User: The target is UPF0235 protein DRN01_01030 from Thermoplasmata: MTNVDDSIGESMEGVTLKIHVSTNSKKNLFPAGYDEWRKSIEIHVTQPPQDNKANKEIIQIISNFFNTKTENVKIISGKSSREKRIMVLSMSKKEVIDKLRGAFDELQ

The starting nanobody, numbered sequentially along the chain: EVKLVESGGGLVQPGGSLRLSCAASGSTIDFAYMGWYRQTPGKQRDLVADIDLDGDANYGDSVKGRFTISRDNTKNTVYLQMNSLKPEDTAVYYCYGLTDEPRRYWGQGTQVTVSS

Computed backbone of the complex, before any changes:
């Protein structure tokens, strides 16, 4: 669980997150865990995978978690895949890691 | 080197229409998103609209229902149809493209002025 850093990239514009998505879940949850094998942060969404509904819910969940506008959260790759790369604009890697670690601590 | 080249700006009366275009010159780079921000003097750039490779668009609240974004992936070009223009739409409009690296590229901007 301590290697969440492996799922996070830094850029001039913000940070990228590697996520693994579970659709049709009973409730929304982010972060929902960390997959050490995939080096991906787990997210649970209630929407089905079809018709871009899960993707819109993912954007909303992540923007709420980081307290930012939905326009600052982009799916930059893997739009039709359970493995996605998400860009969160205008945040530092340290801010993102600190929030994620805090949230992982609450899952215990 | 990737260059984004805007066209279609200008002066228009309230209620009028303009169509902006932005093309990536000399490049085969796939942009995950292309779109437009606008800026008035002394303010930050605000999202007007963007659109991904699949055609899923996002709009700023102040332009929703009046502006339509589209893209031609074979030409690496994004278009913004601006209808029912208001004086509040007066700004410099910047094209942008976001790659999956990620990296964001900006055009030099085109002036849109809505005035009687």
């Amino acid at each position: 669980m301590t290697n969440v850093d492996d799922s996070i990239g830094e850029s001039m514009e913000g940070v990228t997150l590697k996520i693994h998505v579970s659709t049709n879940s009973k409730k929304n949850l982010f972060p929902a865990g960390y997959d050490e094998w995939r080096k991906s942060i787990e997210i649970h969404v209630t929407q089905p995978p079809q018709d871009n509904k899960a993707n819109k819910e993912i954007i909303q969940i992540i923007s709420n978690f980081f307290n930012t506008k939905t326009e600052n959260v982009k799916i930059i790759s893997g739009k039709s895949s359970r493995e996605k790369r998400i860009m969160v604009l205008s945040m530092s890697k340290k801010e993102v890691i600190d929030k994620l670690r805090g949230a992982f601590d609450e899952l215990q | 080197e990737v260059k984004l080249v805007e066209s279609g700006g200008g002066l228009v009366q309230p209620g009028g229409s303009l169509r902006l275009s932005c093309a990536a010159s000399g490049s085969t780079i796939d942009f995950a998103y292309m779109g437009w921000y606008r800026q008035t003097p002394g303010k930050q750039r605000d999202l007007v609209a963007d659109i991904d490779l699949d055609g899923d668009a996002n709009y700023g609240d102040s332009v929703k229902g009046r502006f339509t974004i589209s893209r031609d992936n074979t030409k690496n070009t994004v278009y913004l149809q601006m209808n029912s223009l208001k004086p509040e739409d007066t700004a410099v409009y910047y094209c942008y493209g976001l790659t999956d690296e990620p990296r964001r590229y900006w055009g030099q901007g085109t002036q849109v002025t809505v005035s009687s």

All structures and binding effects here are computed, not measured. What does D52E do to the binder?

Expert: Predicted binding is about the same, so the starting design stays. In CDR2, Glu52 keeps the salt bridge that Asp52 makes with the target's Lys79, and the binder's Asp54 now pairs with that lysine too. Either acid seems to suit this positive charge.

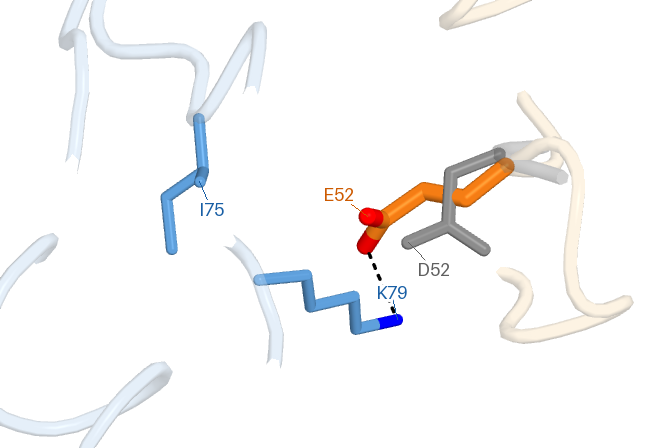
D52E near target Ile75 and Lys79, with the old side chain gray, the new one orange and target residues blue. These views use one predicted model apiece and draw its polar contacts as dashes; the description keeps to bonds found in a majority of the models.

User: What about P102R?

Expert: It is predicted to bind far more weakly. Pro102 in CDR3 rests against the target's Ser11, Thr16, Ile76 and Met87, whereas the arginine version has no reliable placement. A long, charged side chain probably crowds this uncharged patch.

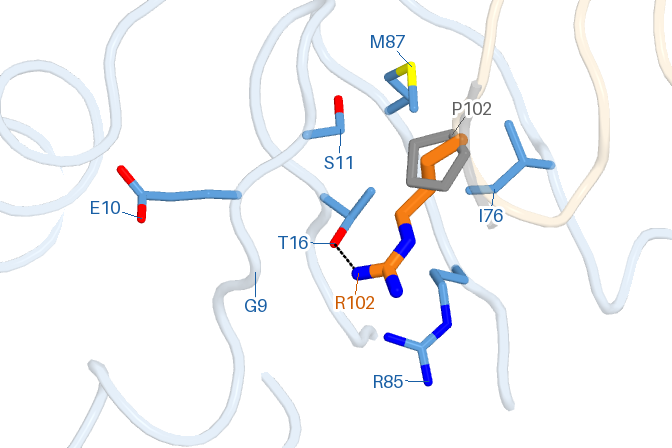
P102R with target residues including Ser11, Thr16, Ile76 and Met87.

User: And D50W+E101K+P102Q?

Expert: The modelled interface deteriorates sharply, leaving no dependable binding mode. The swaps remove CDR2's Asp50, which pairs with target Lys74, reverse the charge of CDR3's Glu101, whose backbone hydrogen-bonds to target Arg85, and replace the compact Pro102. Their effects cannot be separated.

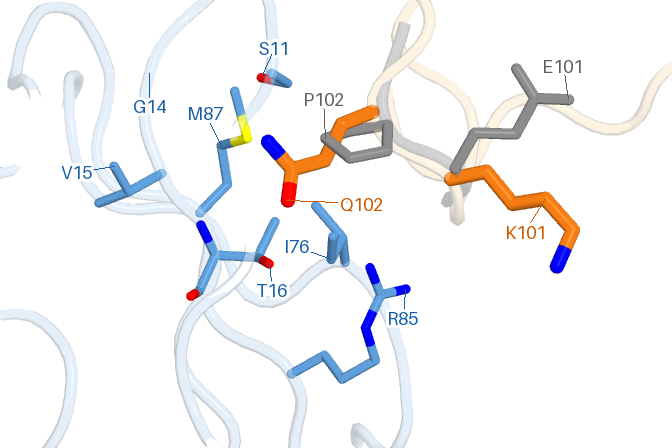
P102Q and E101K laid onto the earlier design's pose, near target Thr16, Ile76, Arg85 and Met87.

User: How does D50F+L98N+R104L fare?

Expert: This is expected to be a much weaker binder, and its position on the target is uncertain. Phenylalanine cannot replace Asp50's salt bridge to target Lys74. In CDR3, asparagine is more polar than Leu98, which leans on that lysine, and leucine lacks the charge of Arg104, which pairs with target Glu13 and touches Leu89. Any of these could contribute.

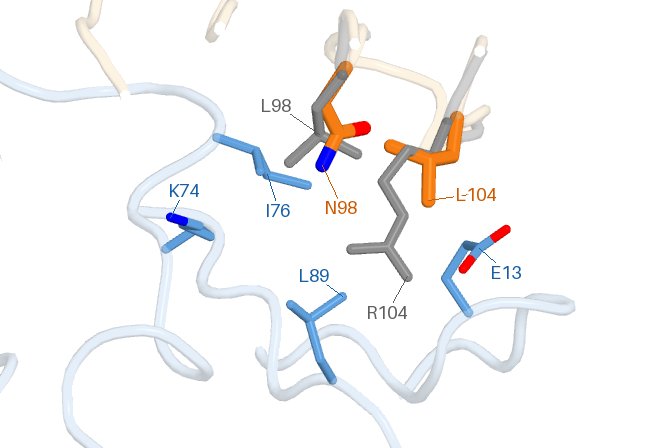
L98N and R104L laid onto the earlier design's pose, near target Glu13, Lys74, Ile76 and Leu89.

User: What happens with Y33N?

Expert: Predicted binding becomes far weaker. Tyr33 in CDR1 lies against the target's Lys74 and hydrogen-bonds to the backbone of Ile75. With asparagine, no convincing complex emerges, perhaps because it has neither the ring's surface nor its reach.

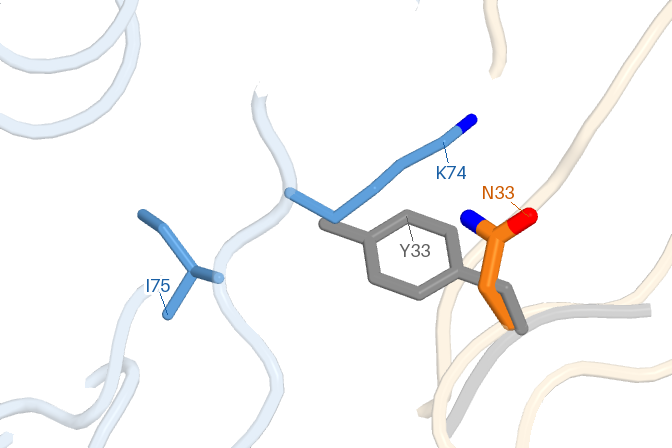
Y33N beside target Lys74 and Ile75.

User: And D100W?

Expert: The modelled interface deteriorates, so the starting design is still the best design so far. Asp100 in CDR3 hydrogen-bonds through its backbone to target Arg85. Tryptophan could in principle keep that bond, but the binder cannot be placed with confidence, so bulk or lost charge may be the problem.

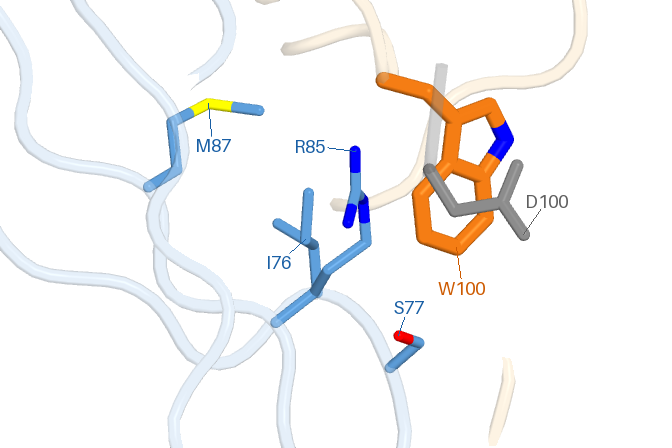
D100W near target Ile76, Ser77, Arg85 and Met87.

User: What does D52E+D100E+P102A give?

Expert: It is predicted to bind more tightly and becomes the best design so far. Glu100 keeps the backbone bond to target Arg85 and also reaches Ser77. Ala102 retains only Met87 among proline's partners, and the binder's Glu101 loses its backbone bond to Arg85. Glu52 and Asp54 both pair with target Lys79. D52E alone changes little, which points toward the CDR3 swaps, but neither is isolated.

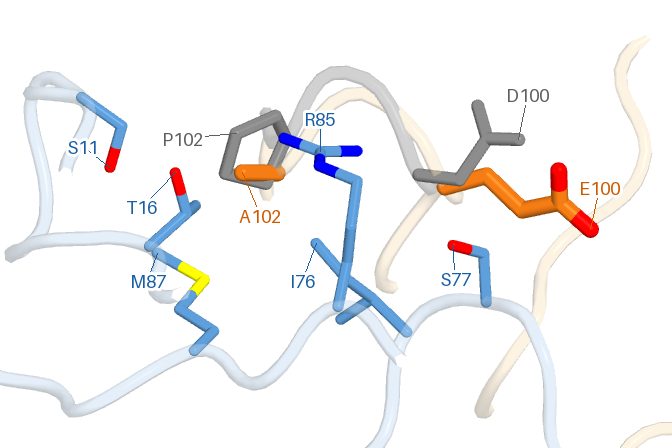
P102A and D100E near target Ser77, Arg85 and Met87.

User: What if D30T is added to that?

Expert: The modelled interface improves, and Thr30 is carried forward. Neither aspartate nor threonine at this CDR1 position makes steady contact with the target, so the contacts do not explain the gain.

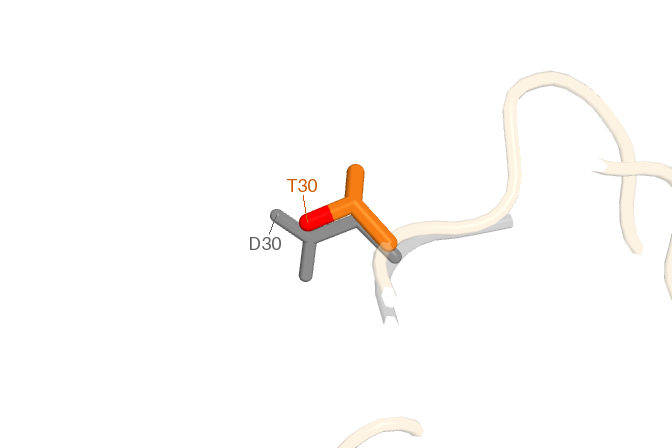
D30T, with no target residue close enough to be drawn.

User: How about E100M?

Expert: A weaker binder is expected, so Glu100 stays. Methionine preserves the backbone bond to target Arg85 but loses the contact with Ser77. Together with the tryptophan result, this suggests that an acid suits this polar spot better than a hydrophobic side chain.

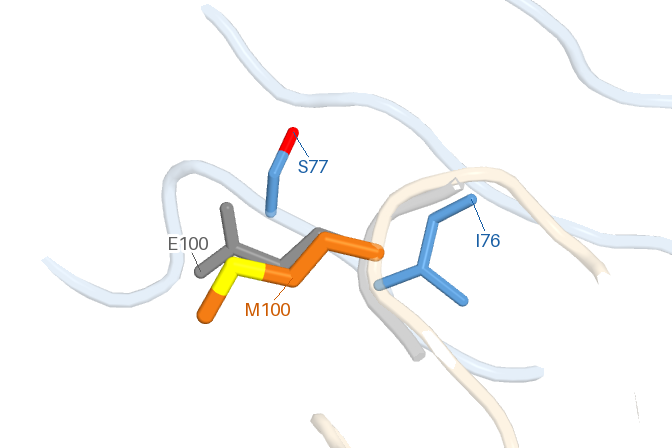
E100M beside target Ile76 and Ser77.

User: And L98W?

Expert: The design is predicted to bind much more weakly. In the best design so far, Leu98 nestles among the target's Lys74, Ile76 and Met87. Tryptophan leaves the complex without a trustworthy arrangement, probably because its rigid double ring is too large for that space.

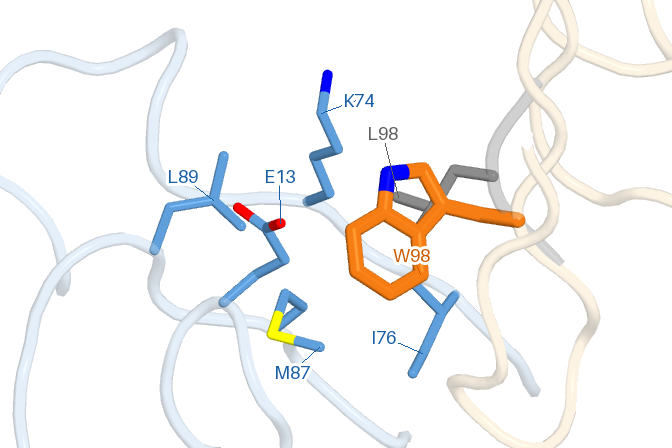
L98W with target residues including Lys74, Ile76 and Met87.

User: What does R104K do?

Expert: The modelled interface deteriorates. Lys104 still touches the target's Glu13 and Leu89, but arginine's salt bridge to Glu13 is gone. Lysine may bring a charge to the interface without pairing it well.

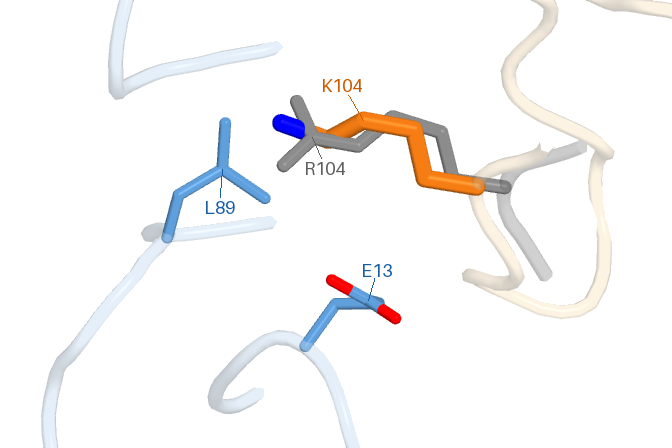
R104K beside target Glu13 and Leu89.

User: And R104M?

Expert: This one is expected to be a stronger binder and is the new best design so far. Met104 rests against target Glu13, giving up both the salt bridge and the Leu89 contact, while the binder's Tyr96 gains a hydrogen bond to target Lys74. The salt bridge is thus apparently dispensable. Unlike lysine, methionine leaves no charge unpaired, and the new Tyr96 bond may explain its edge over arginine.

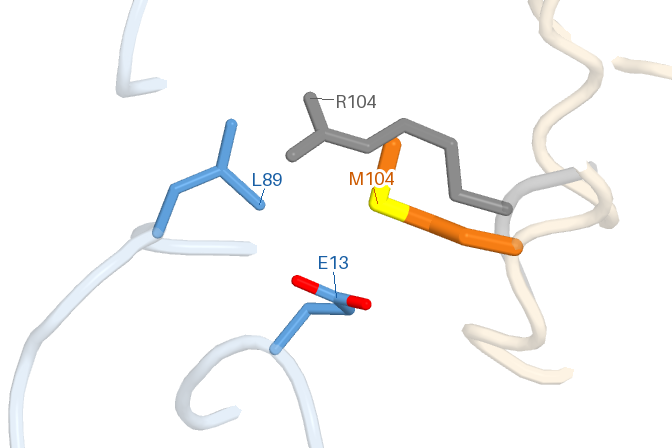
R104M beside target Glu13 and Leu89.

User: What about Y33W+T99G+E101D?

Expert: It is predicted to bind more weakly and is not kept. Trp33 reproduces tyrosine's contacts with target Lys74 and Ile75. In CDR3, Gly99 grazes target Ile76 as threonine does, and Asp101 loses glutamate's faint touch on target Arg85. The binder's Tyr96, Leu98 and Glu100 also let go of target Lys74, Met87 and Ser77, respectively. The loop may shift, but no single swap can be blamed.

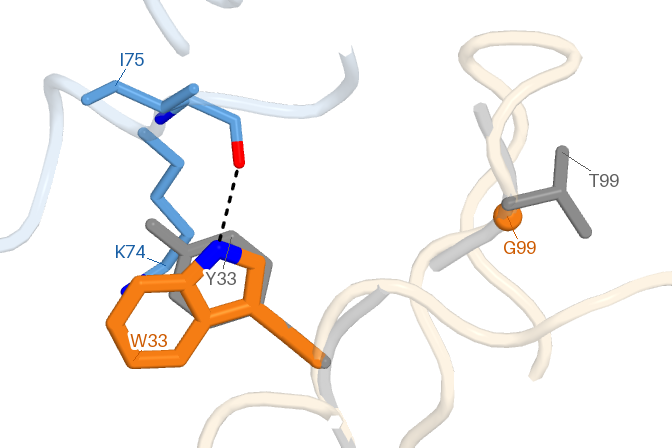
Y33W and T99G near target Lys74 and Ile75.

User: How does D54G do?

Expert: Predicted binding weakens. Asp54 in CDR2 sits against target Lys79 and forms a salt bridge with it, while glycine makes no lasting contact. This acid seems to matter even with others nearby, though added loop flexibility could also play a part.

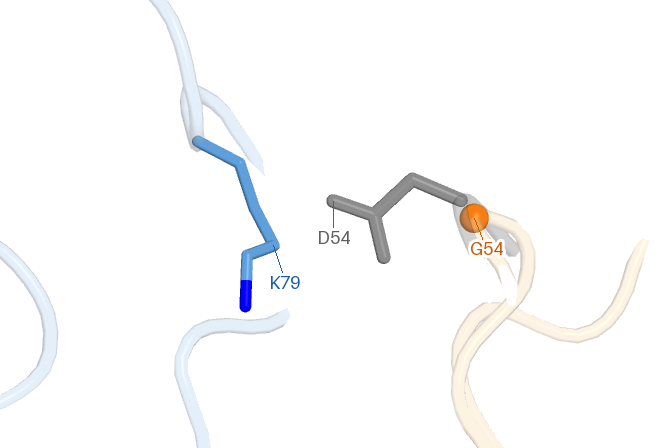
D54G beside target Lys79.

User: And Y33V?

Expert: The modelled interface deteriorates greatly. Val33 only brushes target Ile75, losing tyrosine's hydrogen bond to that backbone and its contact with Lys74. Asparagine fares badly too, while tryptophan keeps both interactions, so the position seems to need a large aromatic that can donate a hydrogen bond.

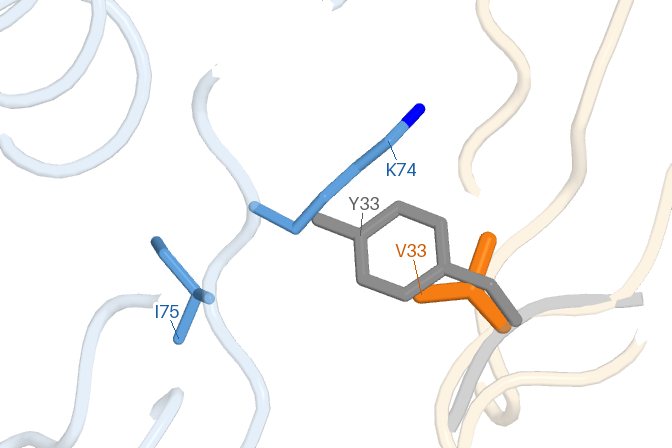
Y33V beside target Lys74 and Ile75.

User: What comes of E52D+N58L+A102G?

Expert: A weaker binder is expected. Asp52 still pairs with target Lys79, and Leu58 in CDR2 reaches target Glu71, where asparagine has no steady contact. Gly102 only skims the patch where alanine rests on target Met87. The binder's Tyr33 gains contact with target Ile76 and a hydrogen bond to Lys79, but the binder's Asp54 and Asp56 lose their salt bridges to that lysine. Those losses may outweigh the gains, though the responsible swap is unclear.

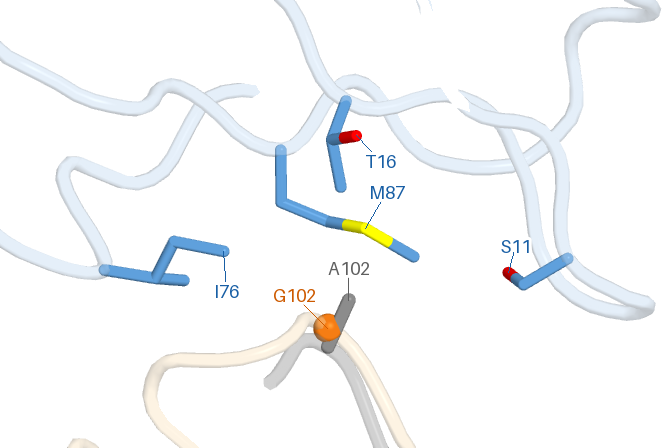
A102G near target Ser11, Thr16, Ile76 and Met87.

User: Which design is best overall?

Expert: The one carrying D30T+D52E+D100E+P102A+R104M, which has a confidently modelled interface and is predicted to bind far more tightly than the starting nanobody: EVKLVESGGGLVQPGGSLRLSCAASGSTITFAYMGWYRQTPGKQRDLVADIELDGDANYGDSVKGRFTISRDNTKNTVYLQMNSLKPEDTAVYYCYGLTEEARMYWGQGTQVTVSS

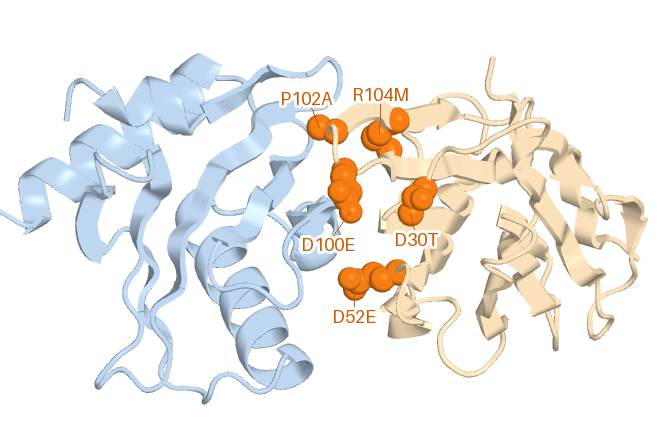
The final complex, with the target pale blue, the binder pale orange and side chains that differ from the start as orange spheres.

User: What does this target want from a binder?

Expert: The predictions favor a binder that covers the target's strand from Lys74 to Ser77 and meets its lysines with acids. Binder Asp50 pairs with Lys74, while Glu52, Asp54 and Asp56 surround Lys79. Binder Tyr33 supplies a ring against Lys74 and a hydrogen bond to the Ile75 backbone, supported by Tyr96 on Lys74, Ala32 on Ile76 and framework Leu47 on Glu71.

In CDR3, they favor a medium hydrophobic side chain, leucine, at 98 against the target's Ile76 and Met87, glutamate at 100 by Ser77 and Arg85, a compact residue such as alanine at 102, and neutral methionine at 104 against Glu13. Threonine is preferred to aspartate at binder position 30, for reasons unclear.

They argue against small side chains at binder position 33, removing the acid at 54, tryptophan at 98, hydrophobic residues at 100, arginine at 102 and lysine at 104. Aromatics at 50 appear only in much weaker predicted combinations, so that warning is less certain.